# Minibinder changes against an ArsR family transcriptional regulator

The target is an ArsR family transcriptional regulator from Candidatus Woesearchaeota archaeon.

Target sequence: MMEKEVVSKAKGGLANMMGKSVFLKTFGDSPINRVLDFLTVFDSFDYSIADIAENSNVGYSTLKILIKDLVKREIVVQTRISGKNKMYKLNRDNPLVESFVQFYWNITNKEGRKLVKPMTA

Starting minibinder: MSEEKLSKSEFRLAALIQAGERIDRLRKFKKNVSSSVSKEEAEEKILQAIEALVLAFAPQNGLSDPSEEIKELVREIYREVLE

In silico complex, binder last:
């Protein structure tokens, strides 16, 4: 019952403001951060540029530039070709990417713990 | 860090809150992937995303790392959030 109230709150009026991950709230709701936020959570699949653009709410033209740069910096890797589409995901072989992913989930954990076990300290 | 272990109910609620914060993205992802792959594969990818949210809390809740309890919670969250 309490859990359904939490889900309902997330859907309700303030949910649009609270529907951002702590990562986006903390570091900014920028195109690159939207892409990183999406790819970190949905890391079990690779994606076309169109897929990433739609799921991260970043314009297609902007994303083409971002993905090219992220691949050059070895943050994102092209995994395969599916039909005509190049597919992409986070480059988890890069230690800097692994550190970022750990940080992402650490701050997510801290926020979640805070919400279910509020600290009075 | 001050990382108290969560009770099972606190663990479940923390995971639900994180899924709720991402409910629009989870729904959009489900829709987009369902148009690209089979319905079964789409569901599996969504369950894996929810699992990532759950696993953020798993080491700190007193659960040993058994995939069965994690998978049960993941499917419960899927039903509560996406159905």
């Amino acid at each position: 019952m309490m859990e359904k109230e939490v889900v309902s709150k997330a859907k309700g009026g303030l949910a649009n403001m609270m529907g951002k991950s702590v990562f986006l709230k903390t570091f900014g709701d920028s195109p690159i951060n939207r892409v990183l936020d999406f790819l970190t959570v949905f890391d079990s699949f690779d994606y076309s540029i169109a897929d990433i653009a739609e799921n991260s709410n970043v314009g297609y033209s902007t994303l083409k530039i971002l993905i090219k740069d992220l691949v050059k910096r070895e943050i994102v890797v092209q995994t395969r070709i599916s039909g005509k589409n190049k597919m992409y995901k986070l480059n988890r072989d890069n230690p800097l990417v692994e550190s970022f992913v750990q940080f992402y989930w650490n701050i997510t954990n801290k926020e979640g713990r805070k919400l279910v076990k509020p600290m009075t300290a | 860090m001050s990382e108290e272990k969560l009770s099972k109910s606190e663990f479940r609620l923390a995971a639900l809150i994180q899924a709720g914060e991402r409910i629009d993205r989870l729904r959009k992802f489900k829709k987009n992937v369902s148009s690209s792959v089979s319905k079964e594969e789409a569901e599996e990818k969504i369950l894996q995303a929810i699992e990532a949210l759950v696993l953020a809390f798993a080491p700190q809740n007193g659960l040993s790392d058994p995939s069965e309890e994690i998978k049960e919670l993941v499917r419960e969250i899927y039903r509560e959030v996406l159905e």

All structures and binding outcomes here are computed predictions, with no affinity measurements behind them.

## Trial 1: E21H + K45F

With E21H + K45F in the binder, predicted affinity is much lower than for the starting design. Binder E21, in helix 1, grazes target K20 and K25, while K45, in helix 2, rests on target F45 and hydrogen-bonds to the target's S44 backbone. Histidine removes an acid near lysines, and phenylalanine cannot donate that bond. Either could matter, but the variant has no reliable pose.

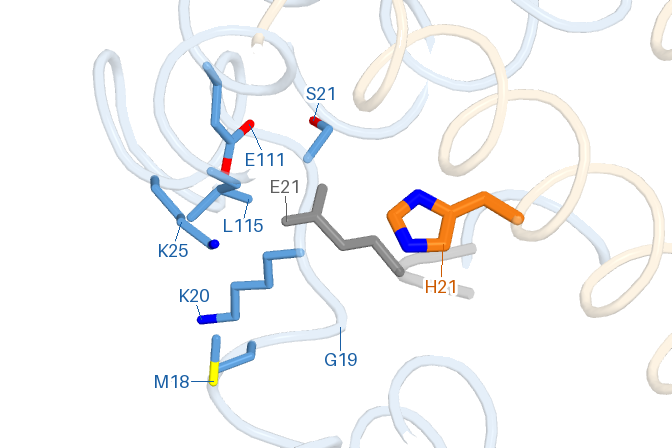
E21H overlaid on the earlier pose near target K20, K25 and E111, with the old side chain gray, the new one orange and target residues blue. Each close-up shows one of several predicted models, with close polar atoms joined by dashes; the text follows the consensus of the predictions, so the two can differ.

## Trial 2: E10K + R27M

E10K + R27M is strongly disfavored by the calculation. Binder E10, in helix 1, lies against target V116 and forms a salt bridge with target K117, so lysine would turn attraction into repulsion. That may outweigh removing binder R27's positive charge from beside target K11, although the model cannot place the variant with confidence.

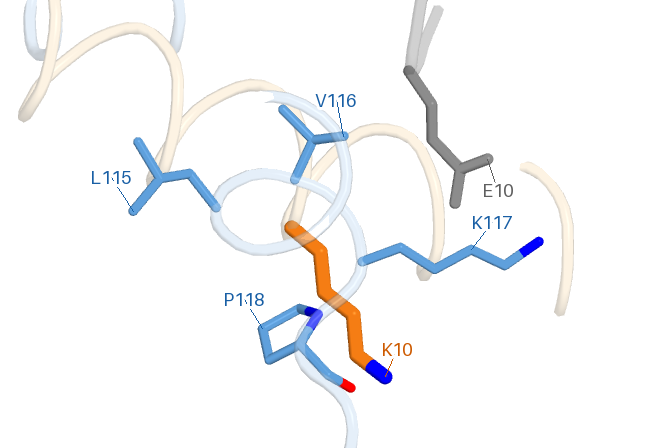
E10K overlaid on the earlier pose near target V116 and K117.

## Trial 3: L16E + E41D

Computed binding falls sharply with L16E + E41D, and no dependable pose emerges. Binder L16, in helix 1, has no persistent target contact, and E41, in helix 2, only brushes target F45. These contacts do not explain the loss.

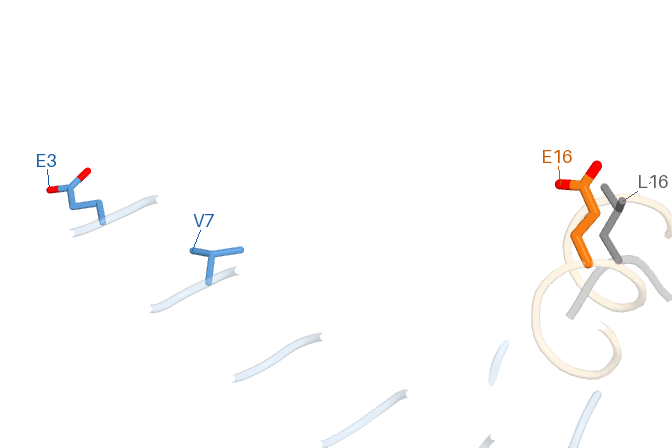
L16E near target E3 and V7.

## Trial 4: R27Q + E41Q

R27Q + E41Q leaves predicted affinity about unchanged, and the starting design remains the current lead. Neither glutamine holds a target contact. Relieving the like-charge pairing of binder R27 with target K11 brings no evident benefit, and neither position appears to need its charge.

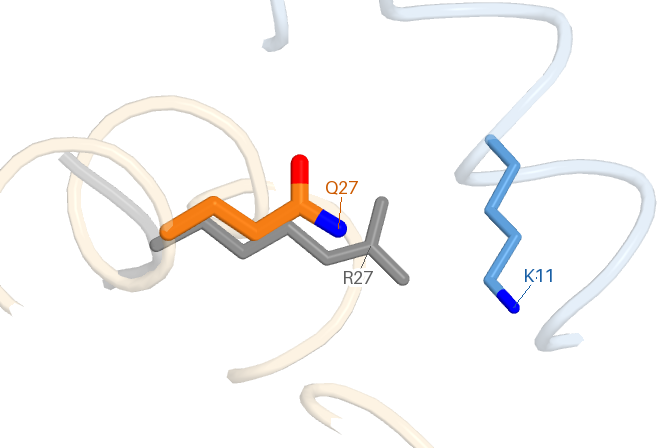
R27Q near target K11.

## Trial 5: E4Q + L13Y

The E4Q + L13Y variant is far less likely to bind, by the model, and its placement is uncertain. Binder E4, in the N-terminal loop, forms a salt bridge with target K117 that glutamine cannot keep. Binder L13, in helix 1, sits against target V6 and V116, where a larger, more polar tyrosine may fit poorly.

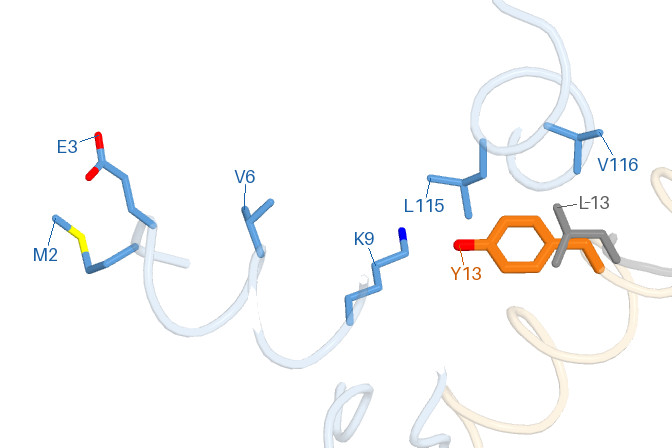
L13Y near target V6, L115 and V116.

## Trial 6: R22Y + F57L

The calculation heavily disfavors R22Y + F57L and yields no trustworthy complex. Binder R22, in helix 1, hydrogen-bonds to target Y104, and F57, in helix 2, covers target N109 and G112. Glycine leaves a helix surface exposed to a flat ring, which leucine may replace poorly, but the changes cannot be separated.

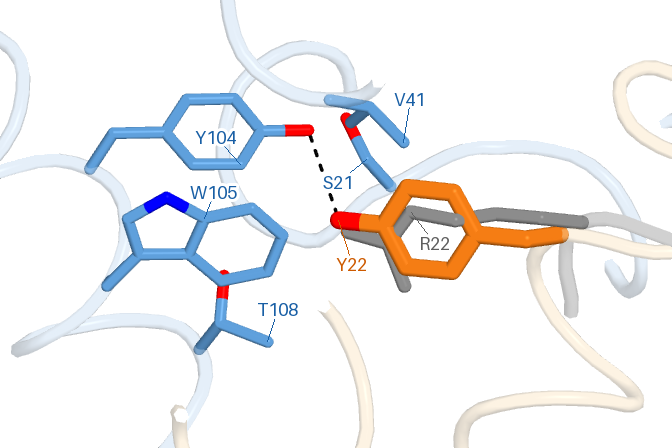
R22Y near target V41, Y104 and T108.

## Trial 7: K45R + Q60K

Predicted affinity is higher with K45R + Q60K, which becomes the current lead. Binder R45 still lies on target F45, though the hydrogen bond to the target's S44 backbone is gone. In the loop after helix 2, binder K60 gives up glutamine's bond to target N109.

Elsewhere, binder R25 gains contact with target F38, while binder I23 and R27 lose their interactions with target K11. Arginine's flat, charged tip may suit the phenylalanine ring, but the contacts explain the gain only partly.

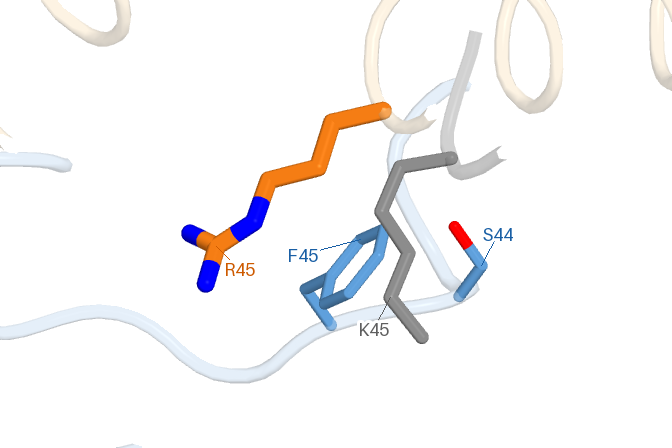
K45R near target S44 and F45.

## Trial 8: N32Y + L53K

Against the new lead, N32Y + L53K sends computed binding steeply down, with no reliable pose. Binder N32, in helix 1, hydrogen-bonds to target N55, a link tyrosine may be too long to keep. Binder L53, in helix 2, nestles against target V41 and W105, a hydrophobic patch where burying lysine's charge would probably be costly.

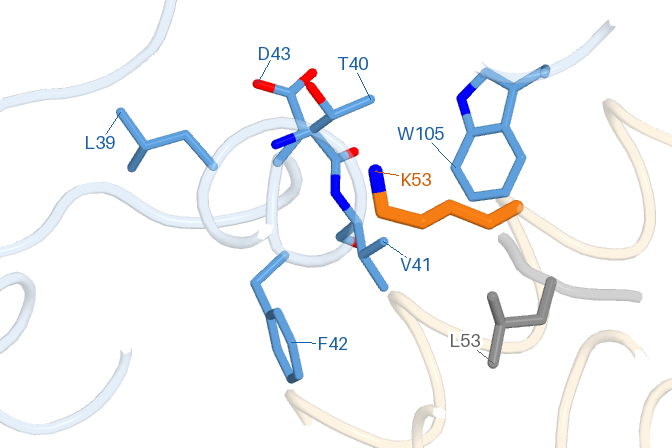
L53K overlaid on the earlier pose near target V41, F42 and W105.

## Trial 9: R22Y + A52Q

R22Y + A52Q makes the binder much less likely to bind, by the model. Binder Y22 keeps the hydrogen bond to target Y104 and adds contact with target S21 and V41. Binder Q52, in helix 2, touches target W105 as alanine did, while binder R25 loses target F38. The contacts leave so large a drop unexplained, though lost positive charge or crowding at the tryptophan could contribute.

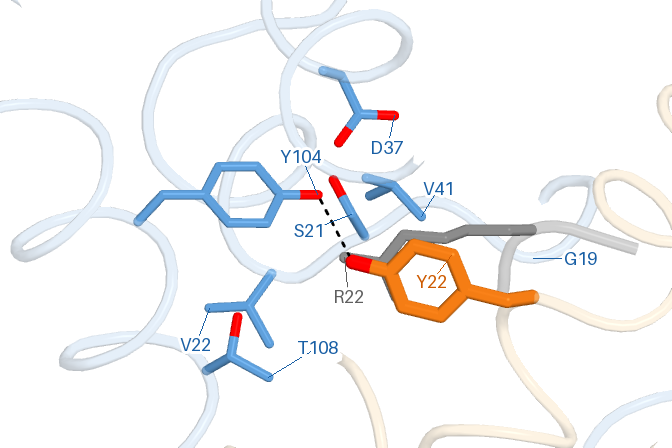
R22Y near target S21, V41 and Y104.

## Trial 10: L16A + R45E

Predicted affinity is far lower with L16A + R45E. Binder position 16 has no lasting target contact with either side chain. Binder E45 leaves target F45 for target F42, S44 and Y47, hydrogen-bonding to the latter two and to the target's D43 backbone.

Other contacts form, but binder R12, R25 and N32 lose their links to target E3, F38 and N55, respectively. The interface appears to shift, and its new hydrogen bonds do not compensate.

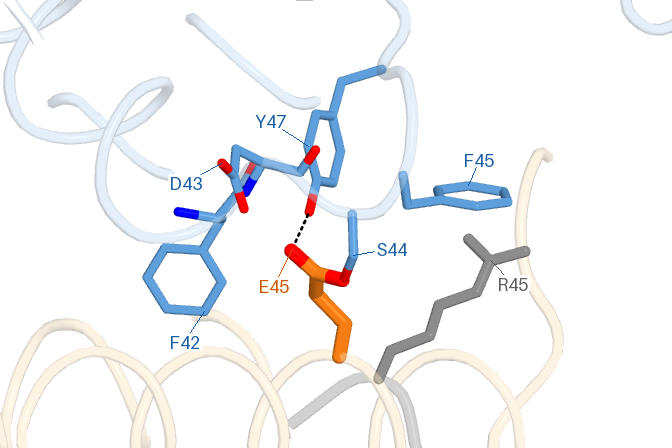
R45E near target F42, D43, S44, F45 and Y47.

## Trial 11: E4A + R22A

E4A + R22A is strongly disfavored by the calculation, which finds no convincing placement. In the current lead, binder E4 bonds to target R113 through its backbone, which alanine could in principle also do. Alanine cannot replace binder R22's side-chain bond to target Y104, so that loss is a plausible, unisolated cause.

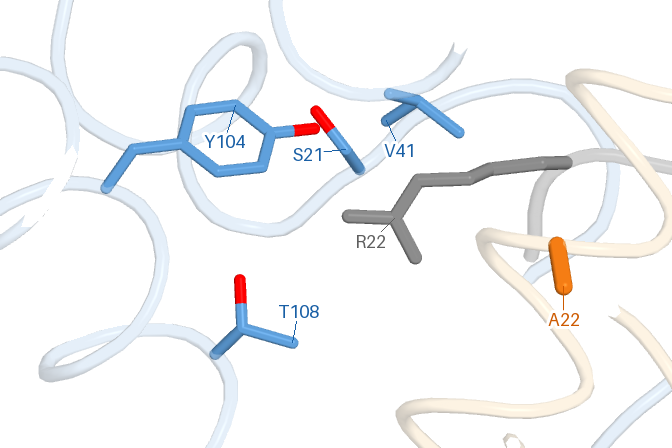
R22A overlaid on the earlier pose near target S21, V41 and Y104.

## Trial 12: K28R + E72K

Computed binding goes up with K28R + E72K, and both changes join K45R + Q60K in the current lead. In helix 1, binder K28 hydrogen-bonds to target N57 and the target's E54 backbone; arginine instead spreads against target E54, N55 and N57. Binder position 72, in helix 3, stays out of steady contact.

Binder L6, Q18 and E80 also gain contacts with target K117, E111 and V7, respectively. Arginine's broader surface may help, but so may the charge reversal at position 72.

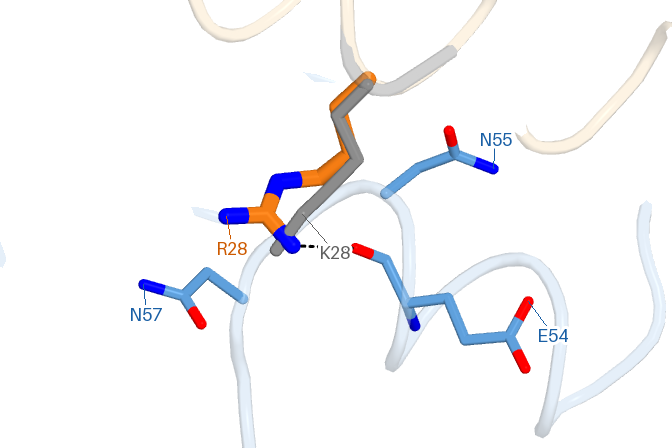
K28R near target E54, N55 and N57.

## Trial 13: L13I + A56K

By the model, L13I + A56K is far less likely to bind than the current lead, and its pose is unresolved. Isoleucine branches closer to the backbone, which may spoil binder L13's fit against target V6 and V116. Binder A56, in helix 2, touches target W105 and bonds through its backbone to target N109, an approach probably too close for lysine.

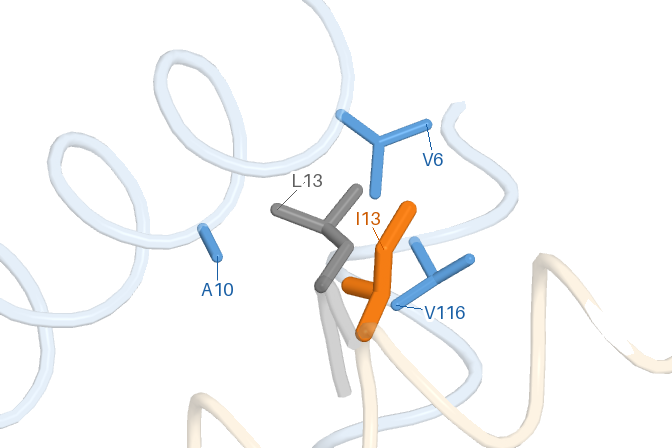
L13I near target V6, A10 and V116.

## Trial 14: A14Y + N61Q

A14Y + N61Q lowers predicted affinity greatly. Binder A14, in helix 1, fits against target G112 and V116. Tyrosine keeps G112 and hydrogen-bonds to target N109 but loses V116, while loop residue Q61 merely skims target R113.

Despite gains elsewhere, binder E3, E10 and Q18 lose their contacts with target K110, V116 and E111, respectively. The bulky ring may be displacing helix 1.

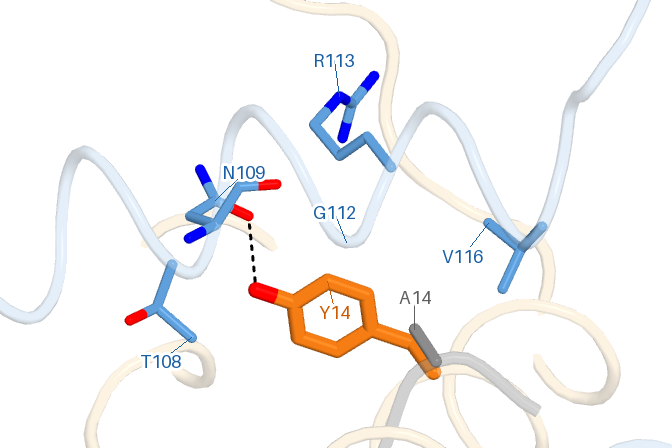
A14Y near target N109, G112 and V116.

## Trial 15: A14Y + L53V

The calculation strongly disfavors A14Y + L53V, leaving no dependable pose. Tyrosine again adds bulk where binder A14 meets target G112 and V116, and valine may be too short to reach target V41 and W105 as binder L53 does. Either change could account for the drop.

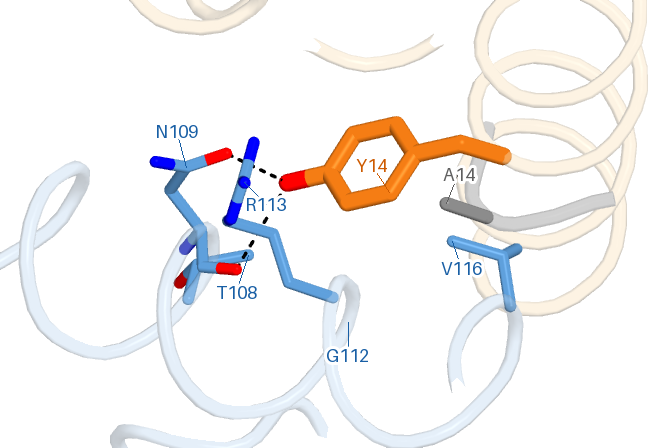
A14Y near target G112, R113 and V116.

## Trial 16: A14M + Q18M

Computed binding drops a long way with A14M + Q18M. Binder M14 extends alanine's contacts to target N109 and R113. One helical turn along, binder M18 keeps target T108 and adds G112, but loses glutamine's hydrogen bond to target E111.

Binder K60 and N61 gain hydrogen bonds, yet binder E10, A52 and A56 lose links to target V116, W105 and N109, respectively. As with tyrosine, bulk at position 14 may disturb the surrounding fit.

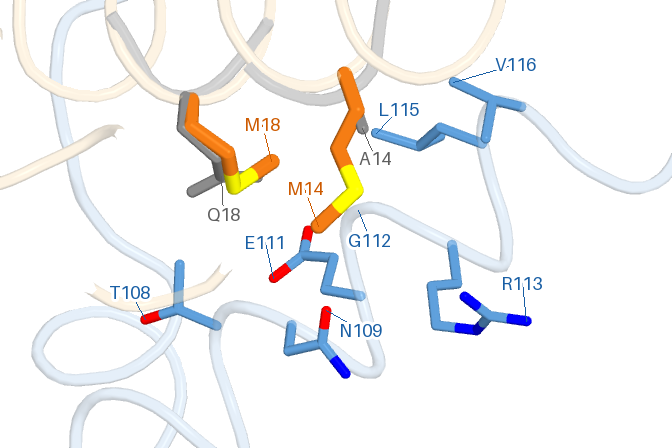
A14M + Q18M near target T108, E111, G112 and V116.

## Trial 17: L26V + E80L

With L26V + E80L, predicted affinity is much lower. Binder L26, in helix 1, rests on target F42, which the shorter valine scarcely reaches. In helix 3, binder E80's contact with target V7 fades to a light touch by leucine. New contacts appear, but polar links to target K110, E111 and N55 vanish, suggesting a wider rearrangement.

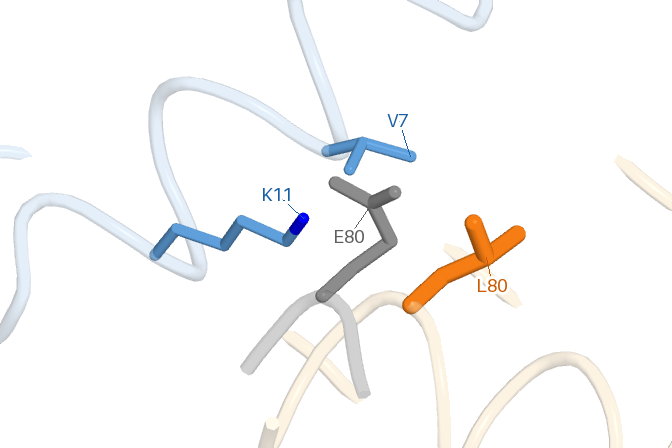
E80L near target V7 and K11.

## Trial 18: S35K + N61Q

S35K + N61Q is about as likely to bind as the current lead, by the model, and is not carried forward. Neither binder position, at the end of helix 1 or in the loop after helix 2, engages the target steadily before or after. This tolerance of N61Q points to A14Y as the likelier cause in trial 14.

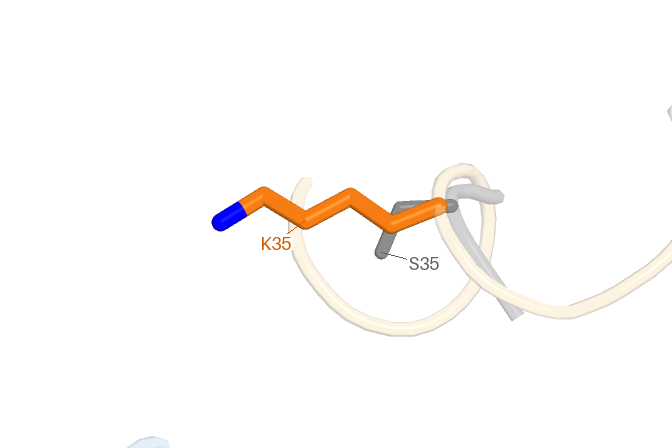
S35K, with no target residue close enough to draw.

## Trial 19: F57L + L73V

F57L + L73V is heavily disfavored by the calculation. Binder F57 spans target T108, N109 and G112, whereas leucine retains only N109. Binder contacts with target K110, E111 and F38 also disappear. Losing the ring plausibly loosens the interface, although L73V, with no steady target contact, could affect the packing of helix 3.

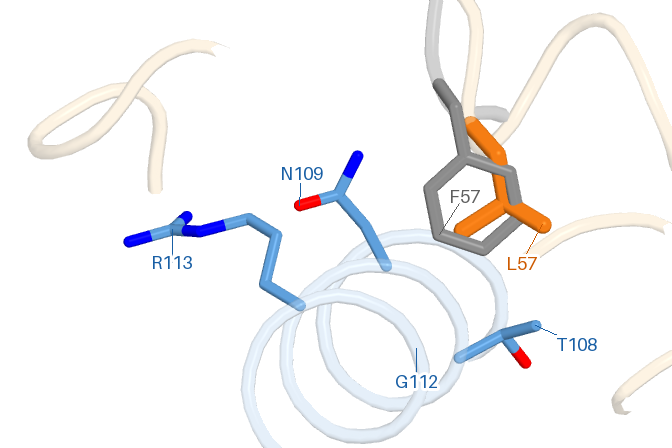
F57L near target T108, N109 and G112.

## The resulting design and what the predictions favor

The best design overall comes from trial 12 and carries K28R + K45R + Q60K + E72K. Its predicted affinity is far higher than the starting design's, and its interface is modelled with confidence.

Final sequence: MSEEKLSKSEFRLAALIQAGERIDRLRRFKKNVSSSVSKEEAEERILQAIEALVLAFAPKNGLSDPSEEIKKLVREIYREVLE

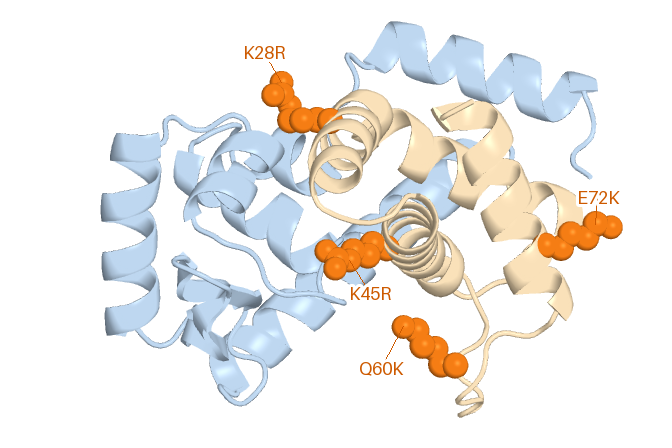
The final complex, with the target pale blue, the binder pale orange and side chains that differ from the start as orange spheres.

Because changes come in pairs, preferences at single positions are inferences. The predictions favor a hydrophobic center: binder L26, F29 and A49 on target F42, L53 on target V41 and W105, L13 on target V6 and V116, and an aromatic F57 over target T108, N109 and G112. Small side chains suit the close approaches at binder A14, A52 and A56.

Around this center, the predictions favor an acid at binder position 10 for target K117, glutamine at 18 for target E111, and asparagine at 32 for target N55. Arginines suit binder positions 22, 25, 28 and 45, facing target Y104, D37, E54 and F45, respectively. Binder positions 27, 35, 41 and 61 tolerate at least some polar replacements.

The calculations argue against enlarging the close-fitting alanines, shortening or charging the central hydrophobic residues, and reversing the charge at binder position 10 or 45. Extra local contacts are not favored when established ones elsewhere are lost.